# Mutational analysis of a nanobody interface with a NusB/RsmB/TIM44 domain

The surface covered by the binder, a 123-residue nanobody, comprised helices and adjoining loops of a NusB/RsmB/TIM44 domain-containing protein from Pseudomonadota. It offered hydrophobic side chains interspersed with polar groups and accessible backbone. All structures and binding outcomes described here came from computation, and none from experiment.

Target sequence: MTNVKNNSRLIIVQLLYSYYLNQEKLLFDFKNPYKRFIKKICNGVIENNLVLEEKLINFLDKKFDLKNFEIIFSIILKSAIYEIFIYKKTPFKVVIDEYLKITKMFLNDKQKNIINAVLDKIAKSA

Starting binder sequence: QLQLQESGPGLVKPSETLSLTCTVSGGPVISSVFYWGWIRQPPGKGLEWIGHIYFGRSTDYNPSLENRVTISVDTSKNQFSLKLSSVTAADTAVYYCARVILIKGGSLKIEVRGQGTLVTVSS

Folding the sequences together gives this model.
Amino acid sequence: MTNVKNNSRLIIVQLLYSYYLNQEKLLFDFKNPYKRFIKKICNGVIENNLVLEEKLINFLDKKFDLKNFEIIFSIILKSAIYEIFIYKKTPFKVVIDEYLKITKMFLNDKQKNIINAVLDKIAKSA
Amino acid sequence: QLQLQESGPGLVKPSETLSLTCTVSGGPVISSVFYWGWIRQPPGKGLEWIGHIYFGRSTDYNPSLENRVTISVDTSKNQFSLKLSSVTAADTAVYYCARVILIKGGSLKIEVRGQGTLVTVSS
């Protein structure tokens, strides 16, 4: 069942990416057995943006290289923070592992190291 | 909705510092998603990236300008600003502030742009 949850979080990241990149409203007019979960997380991230931004900045070390910090990094990290600290329906280790899998799809080794370090800090606070 | 408004003097003397402010309405200037940038268009030329600031603390500047440019944020006023020192006539341009997304591969996508302000460098 991990593969199905991977697909739902991939869809979450893709929808949020399109929302921010293209200024598109979120539409959930697709067939997916996890559509309710996908909708809940997407809307939750958007509705809680200010809290998530504040939590994210506290996890970032002043030494982190923010040069070339892409929108997808923000989306992955805020989605993980939302699931762990606000949504609270999935064990934090599962959430962390699932978002690590998504980073492997989008990021080169340097970028993965940055995101993995932040995800580790998030996990230690859970 | 999000609006960006440039402000500052339209005329600057050579050797002085060009100073512009962008007031952001409809969203916070401190953001993990968006970069805040300055671009310019000299008369008869294309757009030139000046630089951007991220999360109020991480700057990246056009290498050709980096020794003369400073971009900063005033969180209390929800503004970001440009200072360009030691100007010459070559710095005459329409200056735009912008909300920018940095995407995979280091490309910049201008998401929202201000209407622009002409700055003329002249005696």
């Amino acid at each position: 069942m991990t593969n199905v949850k991977n697909n739902s979080r991939l869809i979450i990241v893709q929808l949020l990416y399109s929302y921010y990149l293209n200024q598109e409203k979120l539409l959930f007019d697709f067939k997916n057995p996890y559509k309710r979960f996908i909708k809940k997380i997407c809307n939750g991230v958007i509705e809680n943006n200010l809290v998530l931004e504040e939590k994210l900045i506290n996890f970032l070390d002043k030494k982190f290289d923010l040069k070339n910090f892409e929108i997808i990094f923000s989306i992955i990290l805020k989605s993980a923070i939302y699931e762990i600290f606000i949504y609270k329906k999935t064990p934090f280790k599962v959430v962390i592992d699932e978002y690590l899998k998504i980073t492997k799809m989008f990021l080169n080794d340097k970028q993965k190291n940055i995101i993995n370090a932040v995800l580790d800090k998030i996990a230690k606070s859970a | 909705q999000l609006q960006l408004q440039e402000s500052g003097p339209g005329l600057v003397k050579p050797s002085e510092t060009l100073s512009l402010t962008c007031t952001v309405s409809g969203g916070p200037v401190i953001s993990s998603v968006f970069y805040w940038g300055w671009i310019r268009q000299p008369p008869g030329k294309g757009l030139e990236w000046i630089g951007h600031i991220y999360f109020g603390r991480s700057t990246d500047y056009n290498p050709s300008l980096e020794n003369r440019v400073t971009i900063s944020v005033d969180t209390s006023k929800n503004q970001f600003s440009l200072k360009l020192s030691s100007v010459t006539a070559a710095d005459t341009a329409v200056y735009y502030c912008a909300r920018v997304i940095l995407i995979k591969g280091g490309s910049l996508k201008i998401e929202v742009r201000g209407q622009g302000t002409l700055v003329t460098v002249s005696s």

Residues were numbered sequentially along each chain, without an antibody numbering scheme. In the starting model, CDR1 met target Tyr20, Glu53, Phe69, Ile71 and Ser74, while CDR2 covered target Leu56, Ile57, Leu60, Leu66 and Phe69. CDR3 reached from target Leu21 and Gln23 to the stretch between Asn68 and Ile71. Each variant was built on, and compared with, the best design so far, termed the reference.

## 1. S31N+I103P

For S31N+I103P, the predicted outcome was a large loss of affinity. Binder Ser31 had only grazed target Glu53, and binder Ile103 had lightly touched target Tyr17, Leu21 and Glu70. The variant could not be placed reliably on the target. Proline may have distorted CDR3, but the two mutations were not separated.

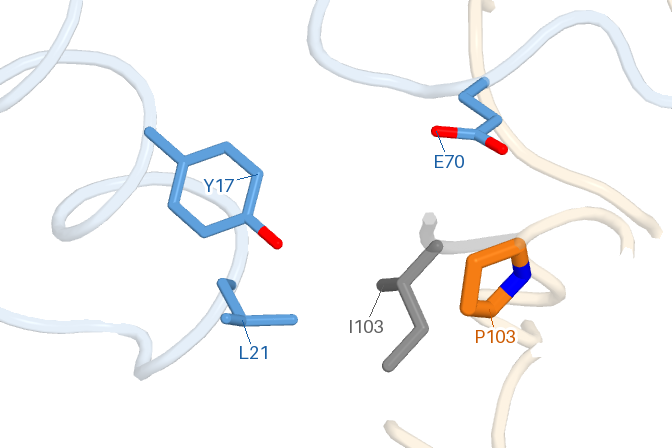
I103P laid onto the reference pose, with the old side chain in gray, the new in orange, and target Tyr17, Leu21 and Glu70 in blue. Each close-up shows one of several predicted models, with close polar atoms joined by dashes; the discussion ignores those that don't recur across predictions.

## 2. S32G+L102V

In terms of predicted binding, the S32G+L102V variant was severely impaired. Binder Ser32 had hydrogen-bonded to target Glu53 and Ser74, while binder Leu102 had rested against target Asn68 and shared a backbone hydrogen bond with target Ile71. No dependable pose emerged. Either removing the hydroxyl or placing a branch beside the bonded backbone could have been responsible.

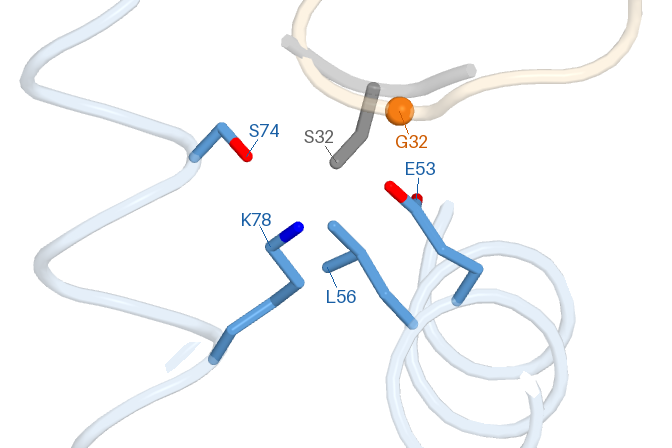
S32G overlaid on the reference pose, near target Glu53, Leu56, Ser74 and Lys78.

## 3. R57I

With R57I installed, the nanobody was expected to be a far inferior binder. In CDR2, Arg57 had hydrogen-bonded to the backbone of target Asp61 and lain against target Leu66. The isoleucine side chain has neither the reach nor the hydrogen-bond donors of arginine, which plausibly explained why no convincing complex was obtained.

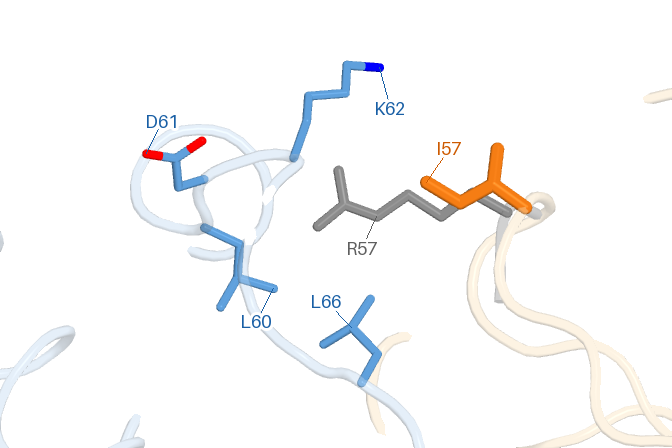
R57I overlaid on the reference pose, near target Leu60, Asp61, Lys62 and Leu66.

## 4. V33D+D60N

In our computational screen, V33D+D60N was predicted to weaken binding greatly. Binder Val33 had sat against target Tyr20 and Ile71, whereas binder Asp60 had scarcely reached target Lys67. The variant's placement was uncertain. Introducing a charge into a hydrophobic contact seemed the likelier cause, although neither mutation was examined alone.

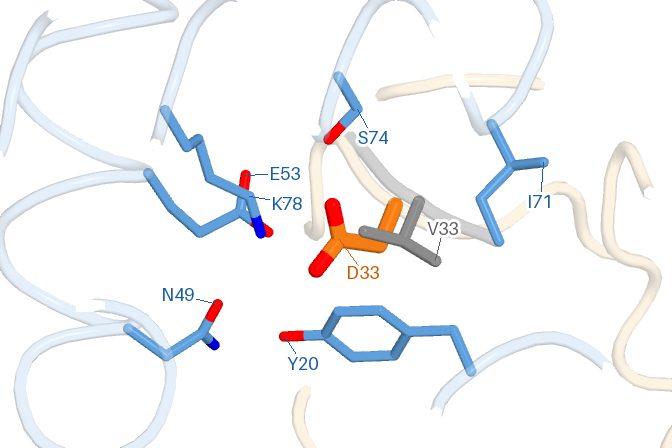
V33D overlaid on the reference pose, near target Tyr20, Glu53 and Ile71.

## 5. S58I

The predicted outcome of S58I was a steep loss of affinity. Binder Ser58, in CDR2, had contacted target Leu66, and the variant gave no trustworthy pose. Although a neighboring leucine might seem to invite a hydrophobic partner, the result suggested that the site had limited room or preferred a hydroxyl.

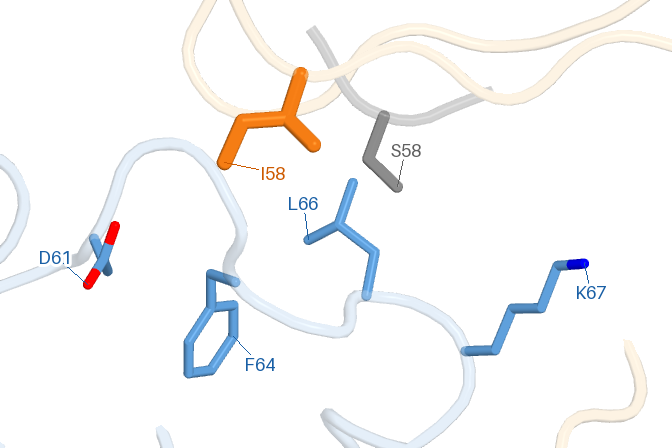
S58I with target Asp61, Phe64, Leu66 and Lys67.

## 6. R57D+L102Q

Modelled binding of the R57D+L102Q variant was strongly impaired. Binder Arg57 and Leu102 had both bonded to the target backbone, at Asp61 and Ile71 respectively, and their replacements could not be positioned with confidence. An aspartate side chain could hardly replace arginine as a donor, while the contribution of glutamine remained unknown. The starting design was still the reference.

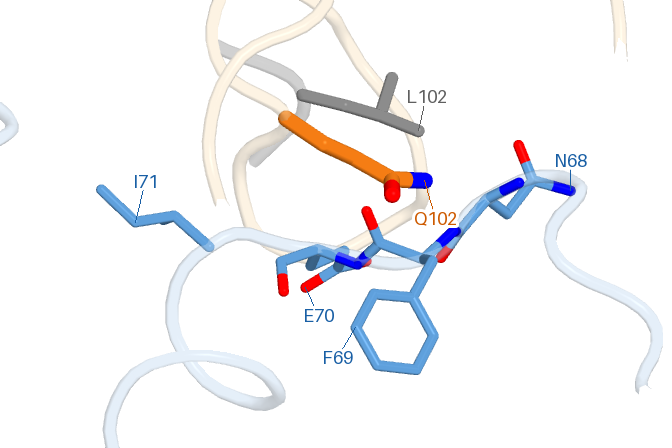
L102Q overlaid on the reference pose, beside target Asn68, Phe69, Glu70 and Ile71.

## 7. S58T

With S58T installed, the nanobody was predicted to be a superior binder, and it became the reference. Binder Thr58 kept the contact with target Leu66 and added target Lys67. Elsewhere, binder Leu102 gained contact with target Glu70, although binder Ser32 lost a hydrogen bond to target Ser74 and binder Arg57 no longer leaned on target Leu66. Unlike isoleucine, threonine retains the hydroxyl and adds only a methyl group, which may have let it fit.

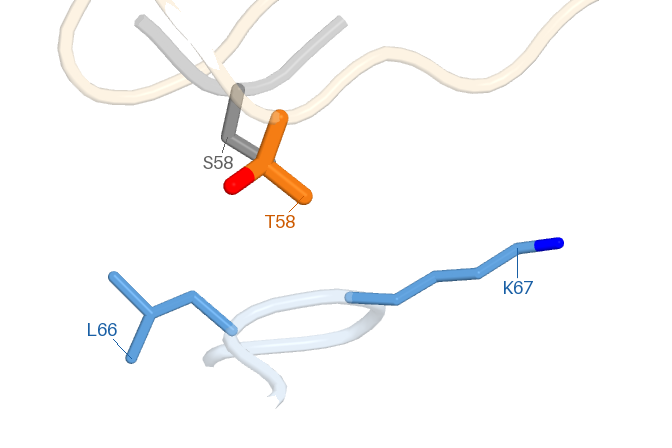
S58T with target Leu66 and Lys67.

## 8. Y54F+E111Q

In our screen, Y54F+E111Q was predicted to strengthen binding, and both mutations joined S58T in the reference. Binder Phe54 covered target Leu66 and Phe69 as tyrosine had, so these contacts needed no hydroxyl. Binder Glu111 had hydrogen-bonded to target Gln23, whereas Gln111 lay against that residue and bonded to the backbone of target Tyr20. An amide can donate a hydrogen bond where a carboxylate cannot, but the gain could not be assigned to either mutation alone.

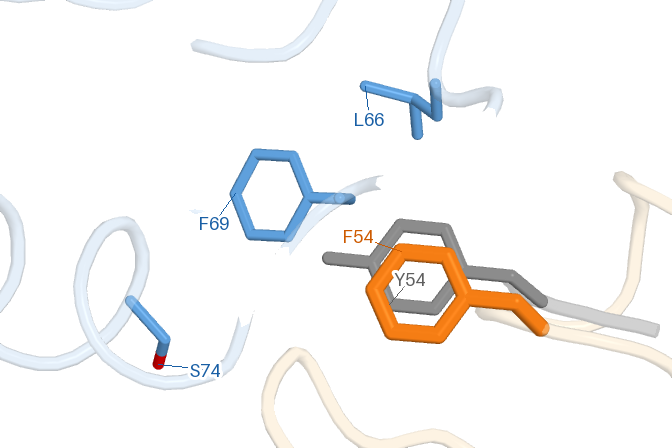
Y54F with target Leu66, Phe69 and Ser74.

## 9. L102R+Q111A

For L102R+Q111A, the calculation indicated a large loss of affinity. Binder Leu102 had contacted target Asn68, Glu70 and Ile71, and binder Gln111 had engaged target Tyr20 and Gln23. No reliable complex resulted. Arginine might in principle have paired with target Glu70, but any such benefit did not rescue a variant that also lacked the glutamine amide.

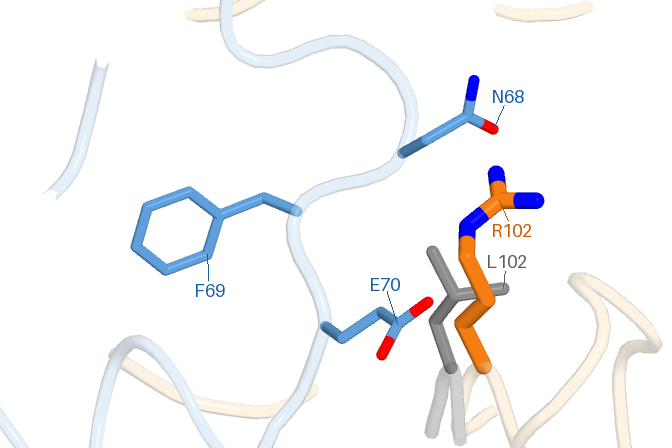
L102R overlaid on the reference pose, beside target Asn68, Phe69 and Glu70.

## 10. K104S+Q111E

As for computed binding, the K104S+Q111E variant was greatly impaired. Binder Lys104 had only brushed target Tyr17 and Glu70, while glutamate removed the side-chain donor that binder Gln111 had offered target Tyr20. The pose was unresolved. Because earlier references had docked with Glu111, that reversion may not have been the whole explanation.

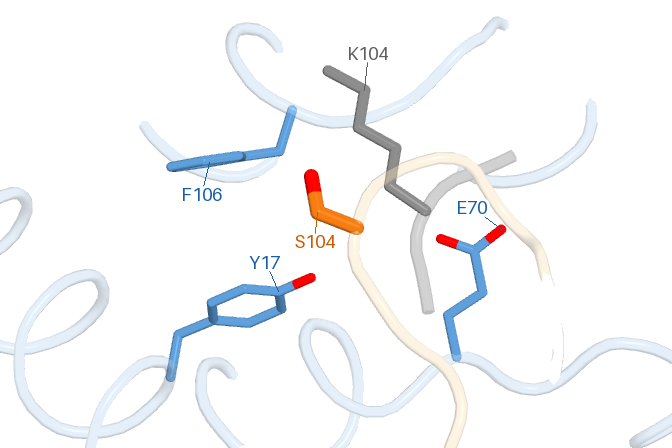
K104S overlaid on the reference pose, near target Tyr17, Glu70 and Phe106.

## 11. V33Y

Carrying V33Y, the nanobody was expected to be an inferior binder. Binder Tyr33 retained valine's contacts with target Tyr20 and Ile71 and extended to target Ser74, Ile75 and Lys78. However, binder Arg57 and Lys109 lost their hydrogen bonds to the backbone of target Asp61 and Leu21, respectively. The larger ring may have shifted the binder, gaining local contact at the expense of distant bonds.

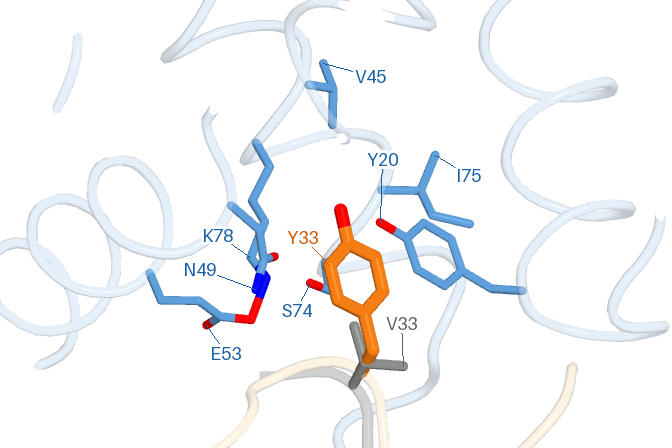
V33Y with target Tyr20, Ser74, Ile75 and Lys78.

## 12. L102F+Q111R

Our screen predicted that L102F+Q111R would weaken binding. Binder Phe102 preserved leucine's contacts with target Asn68, Glu70 and Ile71. Binder Arg111 stayed against target Gln23 but bonded to the backbone of target Leu21 instead of Tyr20, and binder Lys109 lost its own bond to that leucine. The two basic side chains may have competed, although a cost from phenylalanine could not be excluded.

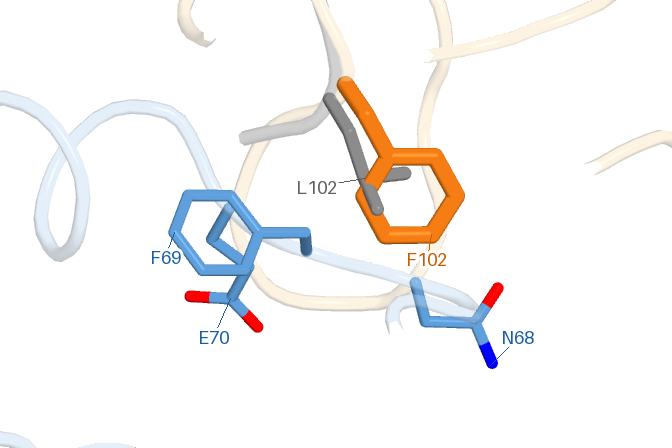
L102F with target Asn68, Phe69 and Glu70.

## 13. Q111A

The predicted outcome of Q111A alone was a large loss of affinity. Alanine could not reproduce the hydrogen bond from binder Gln111 to the backbone of target Tyr20, and it offered little surface to target Gln23. No credible pose was found. This isolated mutation suggested a need for a long polar side chain, and it could have sufficed to explain variant 9.

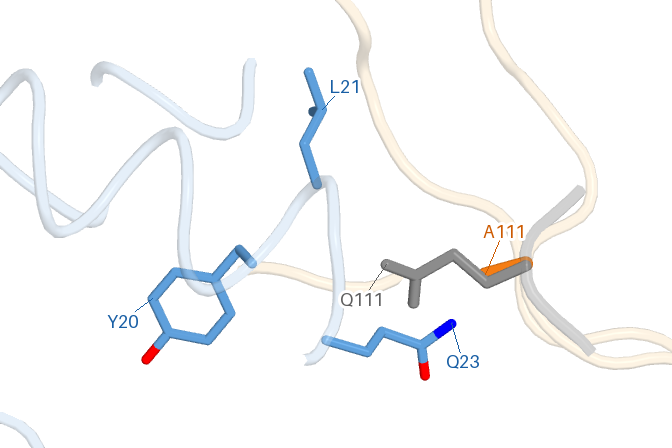
Q111A overlaid on the reference pose, near target Tyr20, Leu21 and Gln23.

## 14. T59E+R99H

Predicted binding of the T59E+R99H variant was severely impaired. In the reference, the backbone of binder Thr59 had hydrogen-bonded to target Lys67, and binder Arg99 had bonded to target Gln23. The variant could not be docked with confidence. Histidine may have been too short to keep the latter bond, or the new charge may have disturbed CDR2.

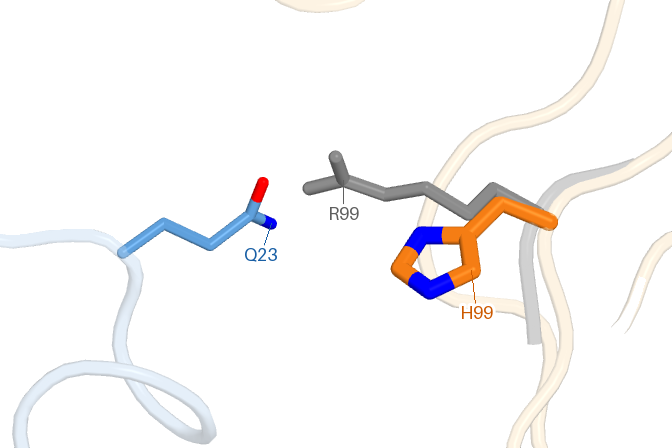
R99H overlaid on the reference pose, beside target Gln23.

## 15. T58S+I110L

With T58S+I110L installed, the nanobody was predicted to be a superior binder, and it became the reference. Binder Thr58 had by then rested on target Lys67, whereas the restored serine contacted target Leu66. Binder Ile30 also gained contact with target Ile57. Neither isoleucine nor leucine at binder position 110 touched the target consistently, so the contacts did not fully explain the gain. An indirect effect on CDR3 was possible, but neither mutation was isolated in this background.

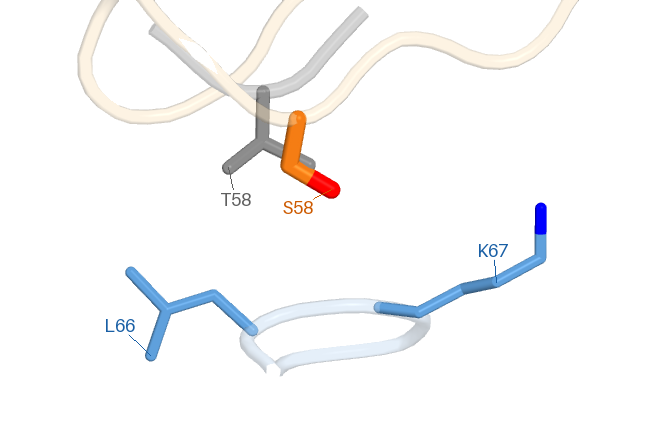
T58S with target Leu66 and Lys67.

## 16. S58F

In our computational screen, S58F was predicted to weaken binding sharply. Binder Phe58 still contacted target Leu66, but binder Arg57 lost both its contact there and its hydrogen bond to the backbone of target Asp61. Binder Ile30 also parted from target Ile57. As with isoleucine, a bulky nonpolar side chain appeared unsuitable, here perhaps because it displaced its neighbor.

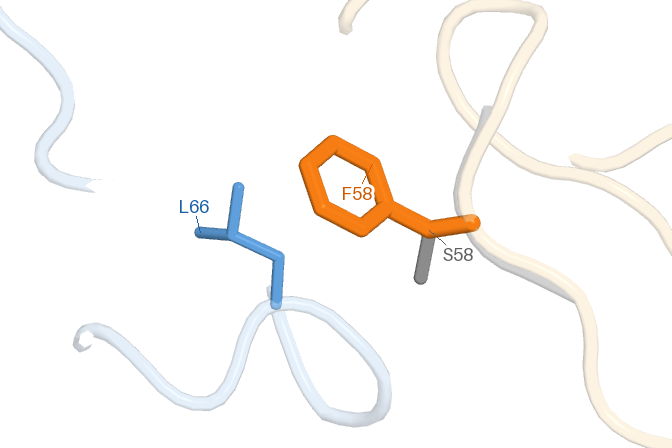
S58F beside target Leu66, with the reference binder laid onto the variant's pose.

## The best design and the preferences of the target

Variant 15 was the best design overall. It differed from the start by Y54F+I110L+E111Q, position 58 having returned to serine. Its predicted binding was far better than that of the start, although the interface was modelled with only moderate confidence.

Final binder sequence: QLQLQESGPGLVKPSETLSLTCTVSGGPVISSVFYWGWIRQPPGKGLEWIGHIFFGRSTDYNPSLENRVTISVDTSKNQFSLKLSSVTAADTAVYYCARVILIKGGSLKLQVRGQGTLVTVSS

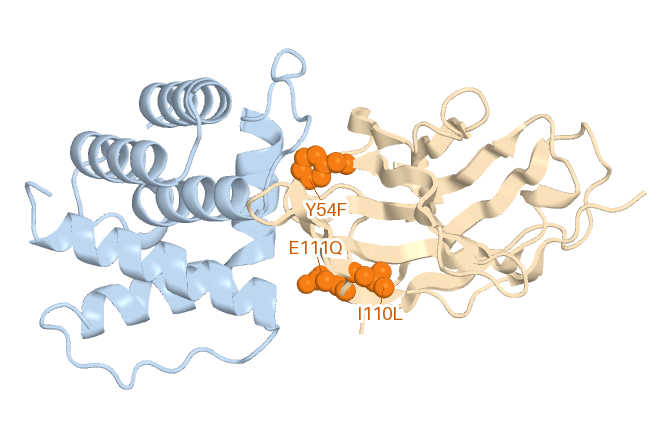
The whole final complex, with the target in pale blue, the binder in pale orange, and the side chains changed by Y54F+I110L+E111Q as orange spheres.

The predictions favored nonpolar side chains over the target's hydrophobic surface. Binder Phe54 and Phe55 together covered target Ile57, Leu60, Leu66 and Phe69, while binder Val33, Ile101 and Ile103 covered target Tyr20, Leu21 and Ile71. They also favored hydrogen bonds to the target backbone, made by binder Tyr35, Arg57, Lys109 and Gln111 and by the main chain of binder Leu102. The hydroxyl of binder Ser32 added bonds to target Glu53 and Ser74.

Single mutations gave the clearest guidance, favoring long hydrogen-bond donors at binder positions 57 and 111, a compact hydrophobic residue at 33, and serine or threonine at 58. The predictions argued against short nonpolar replacements for those donors, and against bulky residues at 33 or 58, where keeping or adding local contacts could cost hydrogen bonds elsewhere.